# Mutating a minibinder against Eimeriidae thioredoxin

The target is thioredoxin from Eimeriidae.

Target sequence: MPSQLVKSAQEYDAATQEGTVVVTFFATWNGPSRQIKPFVEEQSNKKEYANFKFVQVDADECPELTEREDVSSMPTLKIYKNGKCIQNLAGANVNTVSECLKKLIQAN

Starting binder sequence: SIADLEREALGLIAELEGLPAKRDAMFRAFAAQVRRERELVKRNSGPEEYEEFLEEAIRFLRFLRALQRANARRAAAQ

Folding the sequences together gives this model.
């Protein structure tokens, strides 16, 4: 399922309210963010993650949300389950994201 | 020019890294990360890629500065 680009705190809150939601905070100036964005999009379309909702936040567009969520490095991955943030990976990369998603599947 | 963009980016980085308040830790952290990325991109990229990086970084840093200034005004009113 294609990822949702969130552009406001209101959209973010609505998007993370229910289910298992994988959030990626990214910044366009950041090399690792440019690598992780297409990787996460590829993962979002895999059958094993069909029950997960993938959300992306452009920190350049939503600095207030980035501050509110206590994000201080790029990229950062957050996992929500039924509105509760259960995972926070500062400085995420392809390997840490892949491992996190695999563990999330095993717990479900 | 690349020189003009570089001067603006380094100025914004220095301004944000120099913020003294505890509440500004996020701004200092992001500025430091942009500084490290700038060094890598300048060393490892051609001029077109470096120019594009500088433009994107300046946009991000300007947003951070605007947010920091708004936060500082809010804190002073309390």
């Amino acid at each position: 399922m294609p990822s949702q680009l969130v552009k406001s705190a209101q959209e973010y809150d609505a998007a993370t309210q229910e289910g298992t939601v994988v959030v990626t905070f990214f910044a366009t100036w950041n090399g690792p963010s440019r690598q992780i964005k297409p990787f996460v999009e590829e993962q979002s379309n895999k059958k094993e993650y069909a029950n997960f909702k993938f959300v992306q936040v452009d920190a350049d567009e939503c600095p207030e949300l980035t501050e509110r969520e206590d994000v201080s490095s790029m990229p950062t991955l957050k996992i929500y389950k039924n509105g509760k943030c259960i995972q926070n990976l500062a400085g995420a990369n392809v390997n840490t994201v892949s491992e996190c998603l695999k563990k999330l599947i095993q717990a479900n | 020019s690349i020189a003009d963009l570089e001067r603006e980016a380094l100025g914004l980085i220095a301004e944000l890294e120099g913020l003294p308040a505890k509440r500004d830790a996020m701004f200092r952290a992001f500025a430091a990360q942009v500084r490290r990325e700038r060094e890598l991109v300048k060393r490892n990229s051609g001029p077109e890629e470096y120019e594009e990086f500088l433009e994107e970084a300046i946009r991000f840093l300007r947003f951070l500065r605007a947010l920091q200034r708004a936060n500082a005004r809010r804190a002073a009113a309390q």

All structures and binding effects described here come from computation, not from measurement.

## Round 1: p.Gln33Glu

Is a colleague right to expect poorer binding from p.Gln33Glu than from the starting design? Yes, predicted binding is weaker, and the starting design stays.

Binder Gln33, on helix 2, rests against target Trp29 and Ser73 and hydrogen-bonds to the backbone of Met74. With glutamate, the binder cannot be placed reliably. Glutamate has a similar shape but is charged and cannot donate a hydrogen bond, which probably costs it the backbone link.

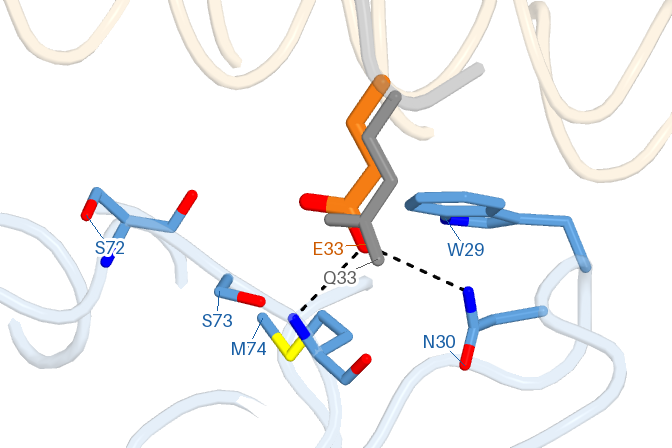
Binder p.Gln33Glu, with the old side chain in gray, the new one in orange, and target Trp29, Ser73 and Met74 in blue. These views use one predicted model apiece and draw its polar contacts as dashes; the discussion ignores those that don't recur across predictions.

## Round 2: p.Ala29Lys

How does p.Ala29Lys affect recognition of the target? Recognition is predicted to suffer, so the mutation is dropped.

Binder Ala29, on helix 2, only grazes target Ser72, yet the lysine variant has no dependable binding position. A long, charged side chain may crowd this target loop, though so faint a contact does not settle the cause.

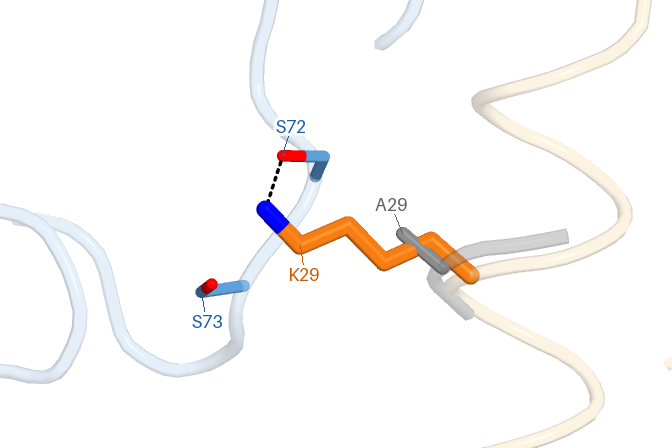
Binder p.Ala29Lys beside target Ser72 and Ser73.

## Round 3: p.Met26Asn

Is the binder expected to be worse after p.Met26Asn? No, it is predicted to bind better and becomes the best design so far.

Binder Met26, on helix 2, lies against target Glu67. Asparagine instead hydrogen-bonds to target Asp70 and touches Ser72. A short amide plausibly suits this polar, acidic patch better than a greasy chain does. The gain comes even though binder Asn71 loses its hydrogen bond to target Glu67.

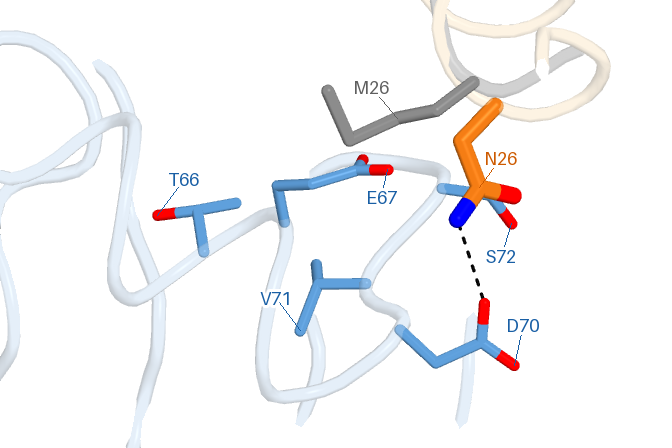
Binder p.Met26Asn with target Glu67, Asp70 and Ser72.

## Round 4: p.Arg59Tyr

What is the predicted binding consequence of p.Arg59Tyr? Decline. The Asn26 design keeps its arginine.

Binder Arg59, on helix 3, hydrogen-bonds to target Thr28 in the starting design but has no consistent partner in the best design so far. Tyrosine leaves the binder's placement uncertain. The contacts do not explain this, although losing a positive charge near target Asp60 and Glu61 may matter.

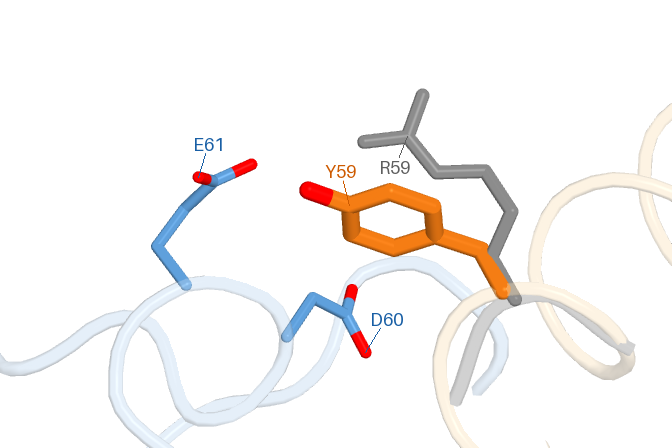
Binder p.Arg59Tyr near target Asp60 and Glu61.

## Round 5: p.Gln33Ala

Does the p.Gln33Ala variant hold the target more tightly? Seemingly not; its predicted grip loosens greatly, and Gln33 stays.

Alanine removes the amide that bonds to the backbone of target Met74, along with most of the surface that meets Trp29 and Ser73. No convincing complex emerges. Since an uncharged replacement also fares badly, the loss with glutamate probably reflects more than charge.

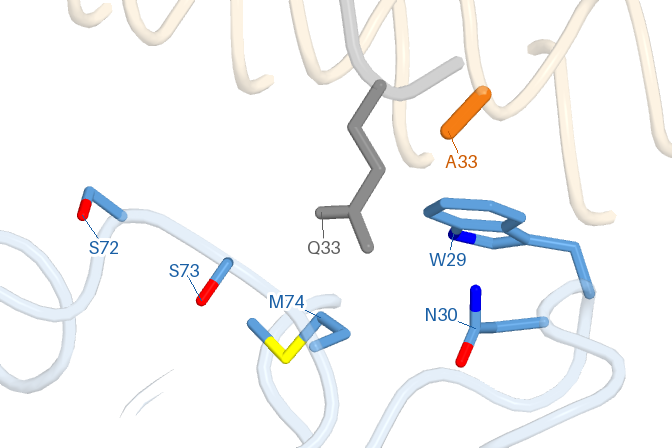
Binder p.Gln33Ala facing target Trp29, Ser73 and Met74.

## Round 6: p.Glu37Asn

A colleague suspects that p.Glu37Asn binds more poorly than the best design so far; do the predictions agree? Yes, by a wide margin, and the mutation is discarded.

Binder Glu37, on helix 2, leans on target Trp29 and hydrogen-bonds to the backbone of Gly31, at the start of a helix. Such sites often welcome a negative charge. The asparagine variant finds no clear placement, perhaps because its side chain is neutral and too short to reach.

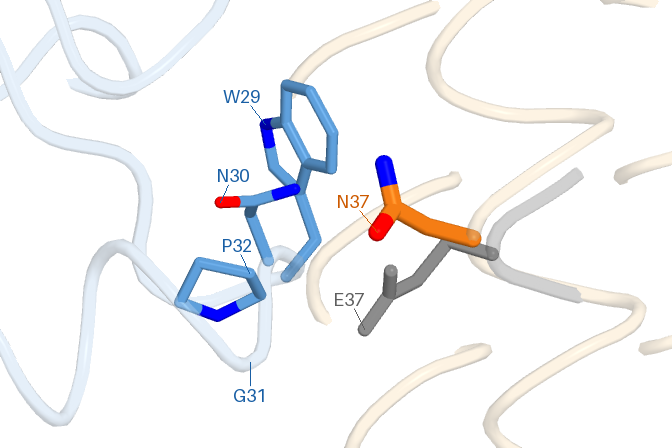
Binder p.Glu37Asn beside target Trp29, Asn30, Gly31 and Pro32.

## Round 7: p.Phe30Asp

What does p.Phe30Asp do to recognition of the target? Modelled recognition suffers severely, so Phe30 is retained.

Binder Phe30, on helix 2, nestles against target Thr66 and the loop residues Val71, Ser72, Ser73 and Met74. With aspartate, the bound arrangement is unresolved. The likely cost is twofold: the ring's broad packing disappears, and a charge must shed water to take its place.

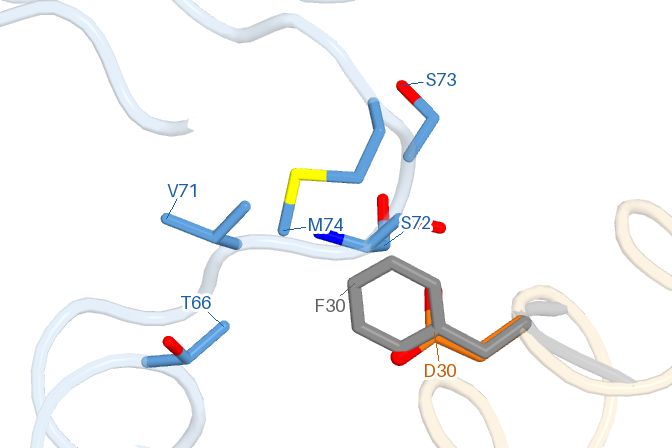
Binder p.Phe30Asp, laid onto the earlier design's pose, with target Thr66 and Val71 through Met74.

## Round 8: p.Phe30Ala

Does p.Phe30Ala make a worse binder than the best design so far? Yes, computed binding is far worse, and the mutation is set aside.

Alanine brings no charge, yet this variant also lacks a trustworthy fit. That points to the missing ring itself: a methyl group probably cannot fill the space between target Thr66 and the Val71 to Met74 loop.

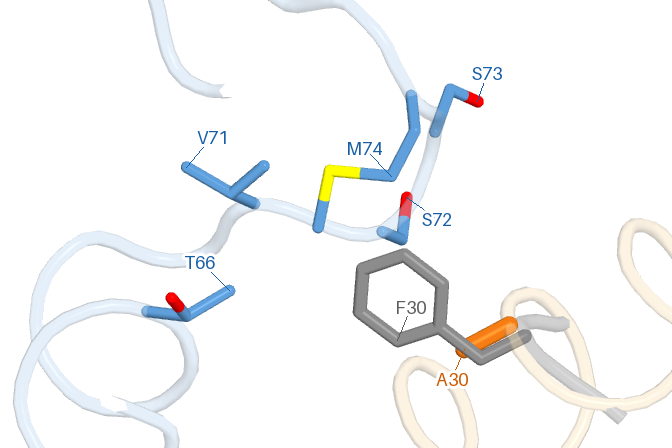
Binder p.Phe30Ala opposite target Thr66, Val71 and Met74.

## Round 9: p.Gln33Tyr

Which verdict describes the expected effect of p.Gln33Tyr on binding? Decline. The drop is large, and glutamine remains.

Tyrosine offers a ring that could in principle meet target Trp29, but no reliable complex results. Its rigid bulk probably cannot fit beside target Ser73 while reproducing the bond to the Met74 backbone. Together with glutamate and alanine, it suggests that both glutamine's reach and its amide matter.

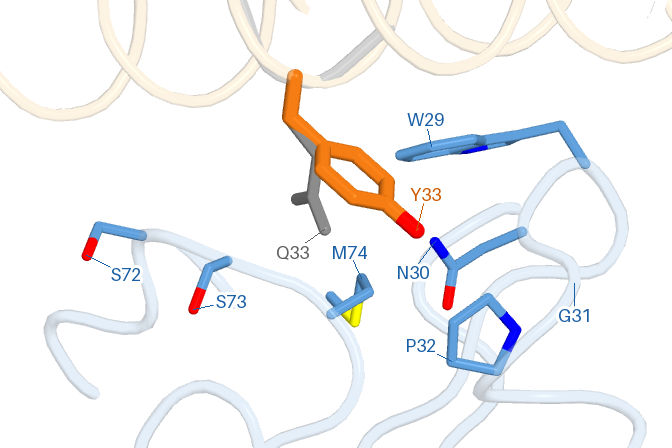
Binder p.Gln33Tyr, overlaid on the earlier design's pose, with target Trp29, Ser73 and Met74.

## Round 10: p.Phe30Tyr

Does p.Phe30Tyr tighten the binder's hold? Apparently not; the modelled hold is much looser, so phenylalanine stays.

Tyrosine adds only a hydroxyl to the ring that sits against target Thr66 and Val71 through Met74, yet the binder loses its defined position. The site may have neither room nor a partner for that oxygen. Being aromatic is seemingly not enough here.

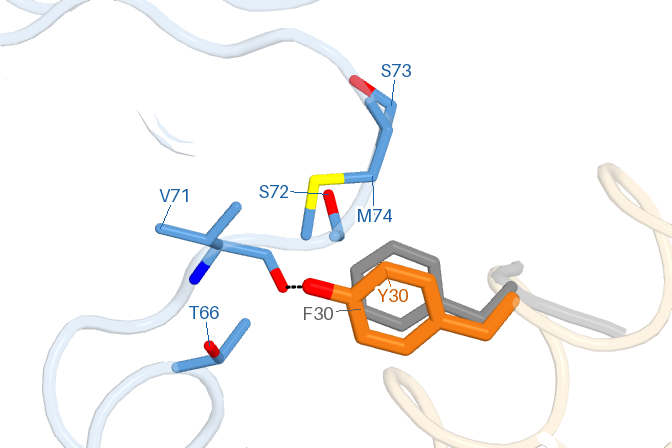
Binder p.Phe30Tyr among target Thr66, Val71, Ser72, Ser73 and Met74.

## Round 11: p.Glu37Ile

Would you agree with a colleague who expects p.Glu37Ile to weaken binding? Yes, predicted binding falls steeply, and Glu37 is kept.

Isoleucine could offer target Trp29 a nonpolar surface, but its side chain cannot hydrogen-bond to the Gly31 backbone. The variant settles into no clear arrangement. As with asparagine, the likely loss is a carboxylate with enough reach to meet the start of the target helix.

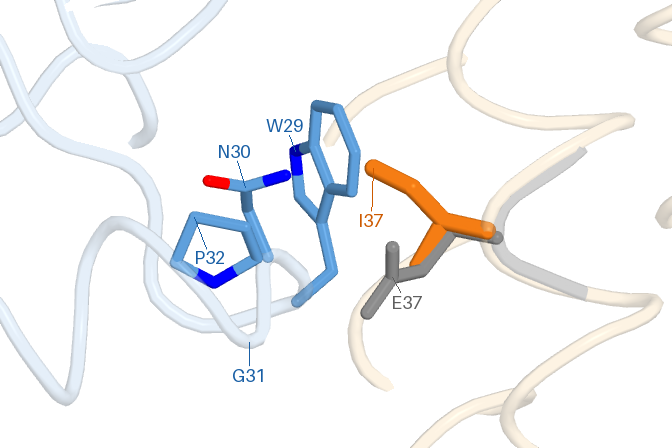
Binder p.Glu37Ile, placed on the earlier design's pose, beside target Trp29 and Gly31.

## Round 12: p.Val34Glu

How well does the binder recognise its target after p.Val34Glu? Predicted recognition is far poorer, so the mutation is not carried forward.

Binder Val34, on helix 2, presses against target Trp29. With glutamate, the model cannot seat the binder with any certainty. A longer, charged side chain probably disrupts the close nonpolar packing around the tryptophan, and may also repel nearby binder Glu37.

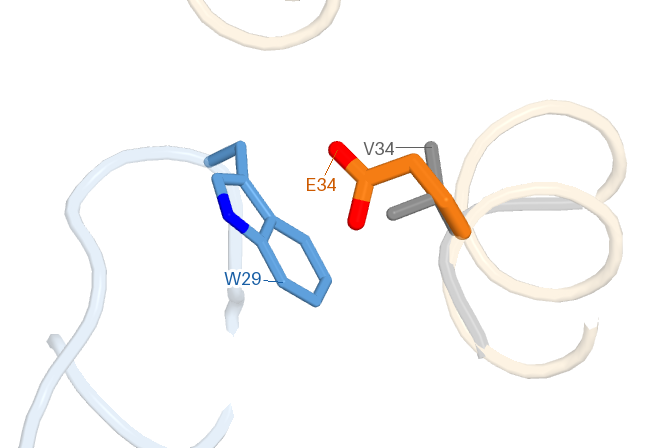
Binder p.Val34Glu, laid onto the earlier design's pose, next to target Trp29.

## Round 13: p.Glu56Leu

Is binding expected to be worse with p.Glu56Leu? No, it is predicted to be better. Leu56 joins Asn26 in the best design so far.

Binder Glu56, on helix 3, lies against target Thr28 and Trp29, and leucine keeps the same partners. The benefit may therefore lie in the nature of the contact: leucine offers the tryptophan a hydrophobic surface without drawing a charge out of water.

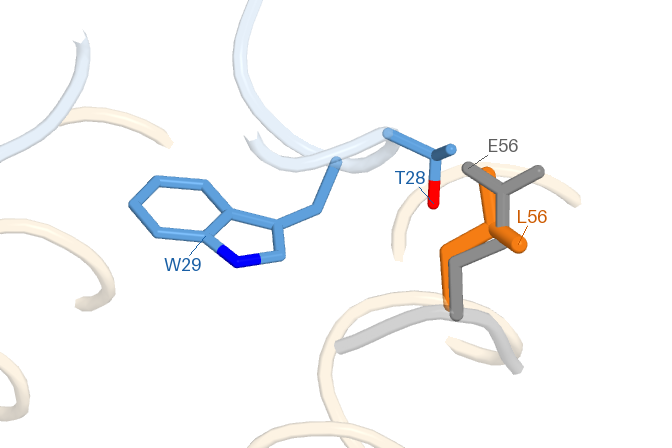
Binder p.Glu56Leu against target Thr28 and Trp29.

## Round 14: p.Phe60Leu

What is the computed effect of p.Phe60Leu on binding? Decline. It is a steep one, and Phe60 stays.

Binder Phe60, on helix 3, touches target Trp29 and Ala59, spanning separate loops. The leucine variant has no well-defined bound position. Leucine is hydrophobic too, but is smaller and lacks a flat face, so it probably cannot bridge the same gap.

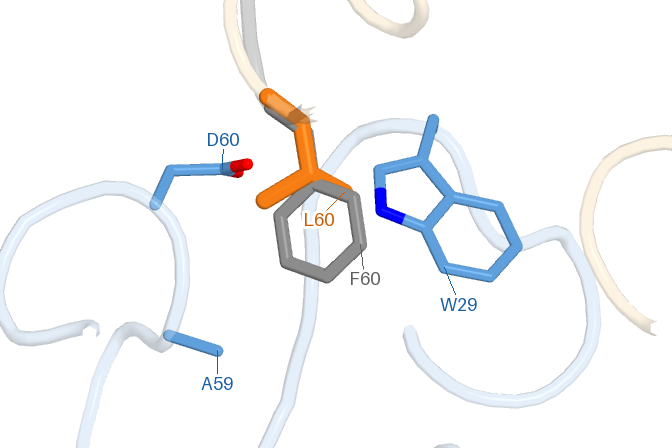
Binder p.Phe60Leu, superimposed on the earlier design's pose, with target Trp29, Ala59 and Asp60.

## Round 15: p.Leu67Ile

Does the p.Leu67Ile variant grip the target more firmly? Seemingly not; its predicted grip loosens, and leucine is retained.

At binder position 67, on helix 3, either side chain meets Pro63, Glu64 and Glu67 of a target helix, so the contacts alone do not explain the difference. Isoleucine branches closer to the backbone, which may make it fit less snugly or sit less comfortably in the binder's helix.

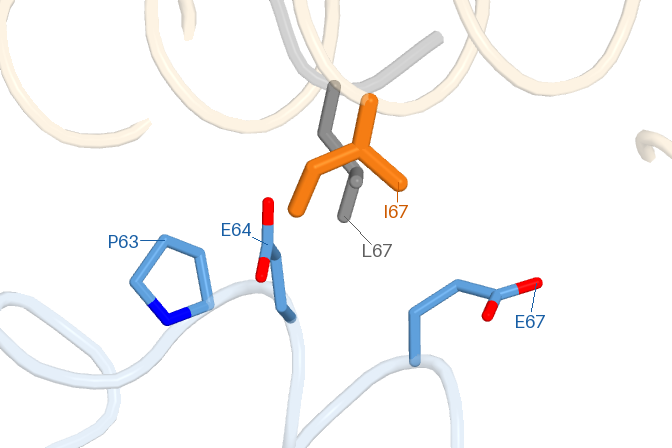
Binder p.Leu67Ile alongside target Pro63, Glu64 and Glu67.

## Round 16: p.Phe63Arg

Is it true, as a colleague supposes, that p.Phe63Arg binds more poorly than the best design so far? No, it is predicted to bind far more strongly, and the mutation is kept.

Binder Phe63, on helix 3, rests on target Asp60 and Pro63. Arginine gives up the proline contact but still lies against Asp60, hydrogen-bonds to its backbone and forms a salt bridge with target Glu61. A long, positive side chain plausibly complements this acidic loop better than a ring does. Elsewhere, binder Asn26 gains a hydrogen bond to target Glu67, which may contribute.

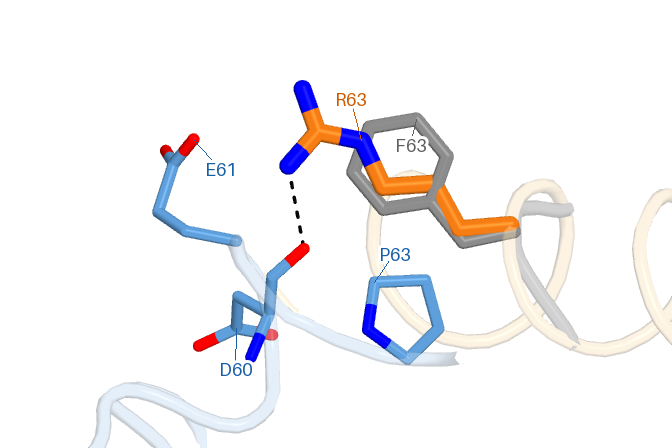
Binder p.Phe63Arg with target Asp60, Glu61 and Pro63.

## The resulting design and what the target favors

The best design overall carries p.Met26Asn + p.Glu56Leu + p.Phe63Arg. It is predicted to bind far better than the starting design, and its interface is modelled with confidence.

Final binder sequence: SIADLEREALGLIAELEGLPAKRDANFRAFAAQVRRERELVKRNSGPEEYEEFLELAIRFLRRLRALQRANARRAAAQ

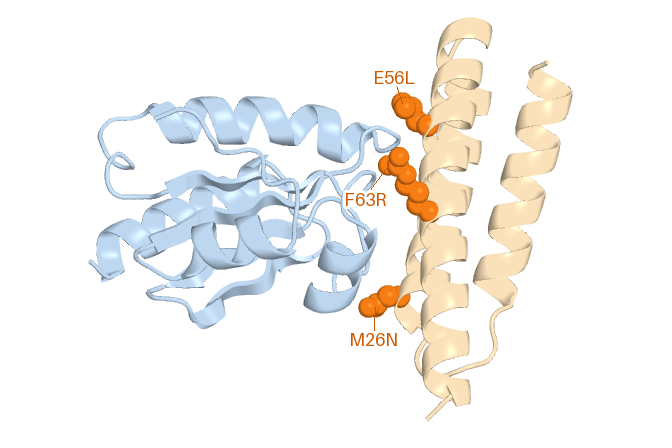
The whole final complex, with the target in pale blue, the binder in pale orange and the side chains that differ from the start as orange spheres.

The predictions favor a binder that surrounds target Trp29 with nonpolar side chains: Val34, Phe53, Leu56 and Phe60, of which Phe53 is untested. They also favor an unmodified phenylalanine at binder position 30, against target Thr66 and the Val71 to Met74 loop. Beside this core, binder Gln33 and Glu37 appear to supply the reach and chemistry needed to bond to the target backbone at Met74 and Gly31, respectively.

At the target's acidic patches, the predictions favor polar or positive partners. Binder Asn26 bonds to target Glu67 and Asp70, while binder Arg59 and Arg63 both form salt bridges with target Glu61 in the final model. Along the neighbouring target helix, binder position 67 does better with leucine than with isoleucine.

The predictions argue against shrinking the binder's rings at positions 30 and 60, adding a hydroxyl at 30, or replacing Gln33 or Glu37. They also disfavor glutamate at binder positions 34 and 56, lysine at 29 and tyrosine at 59.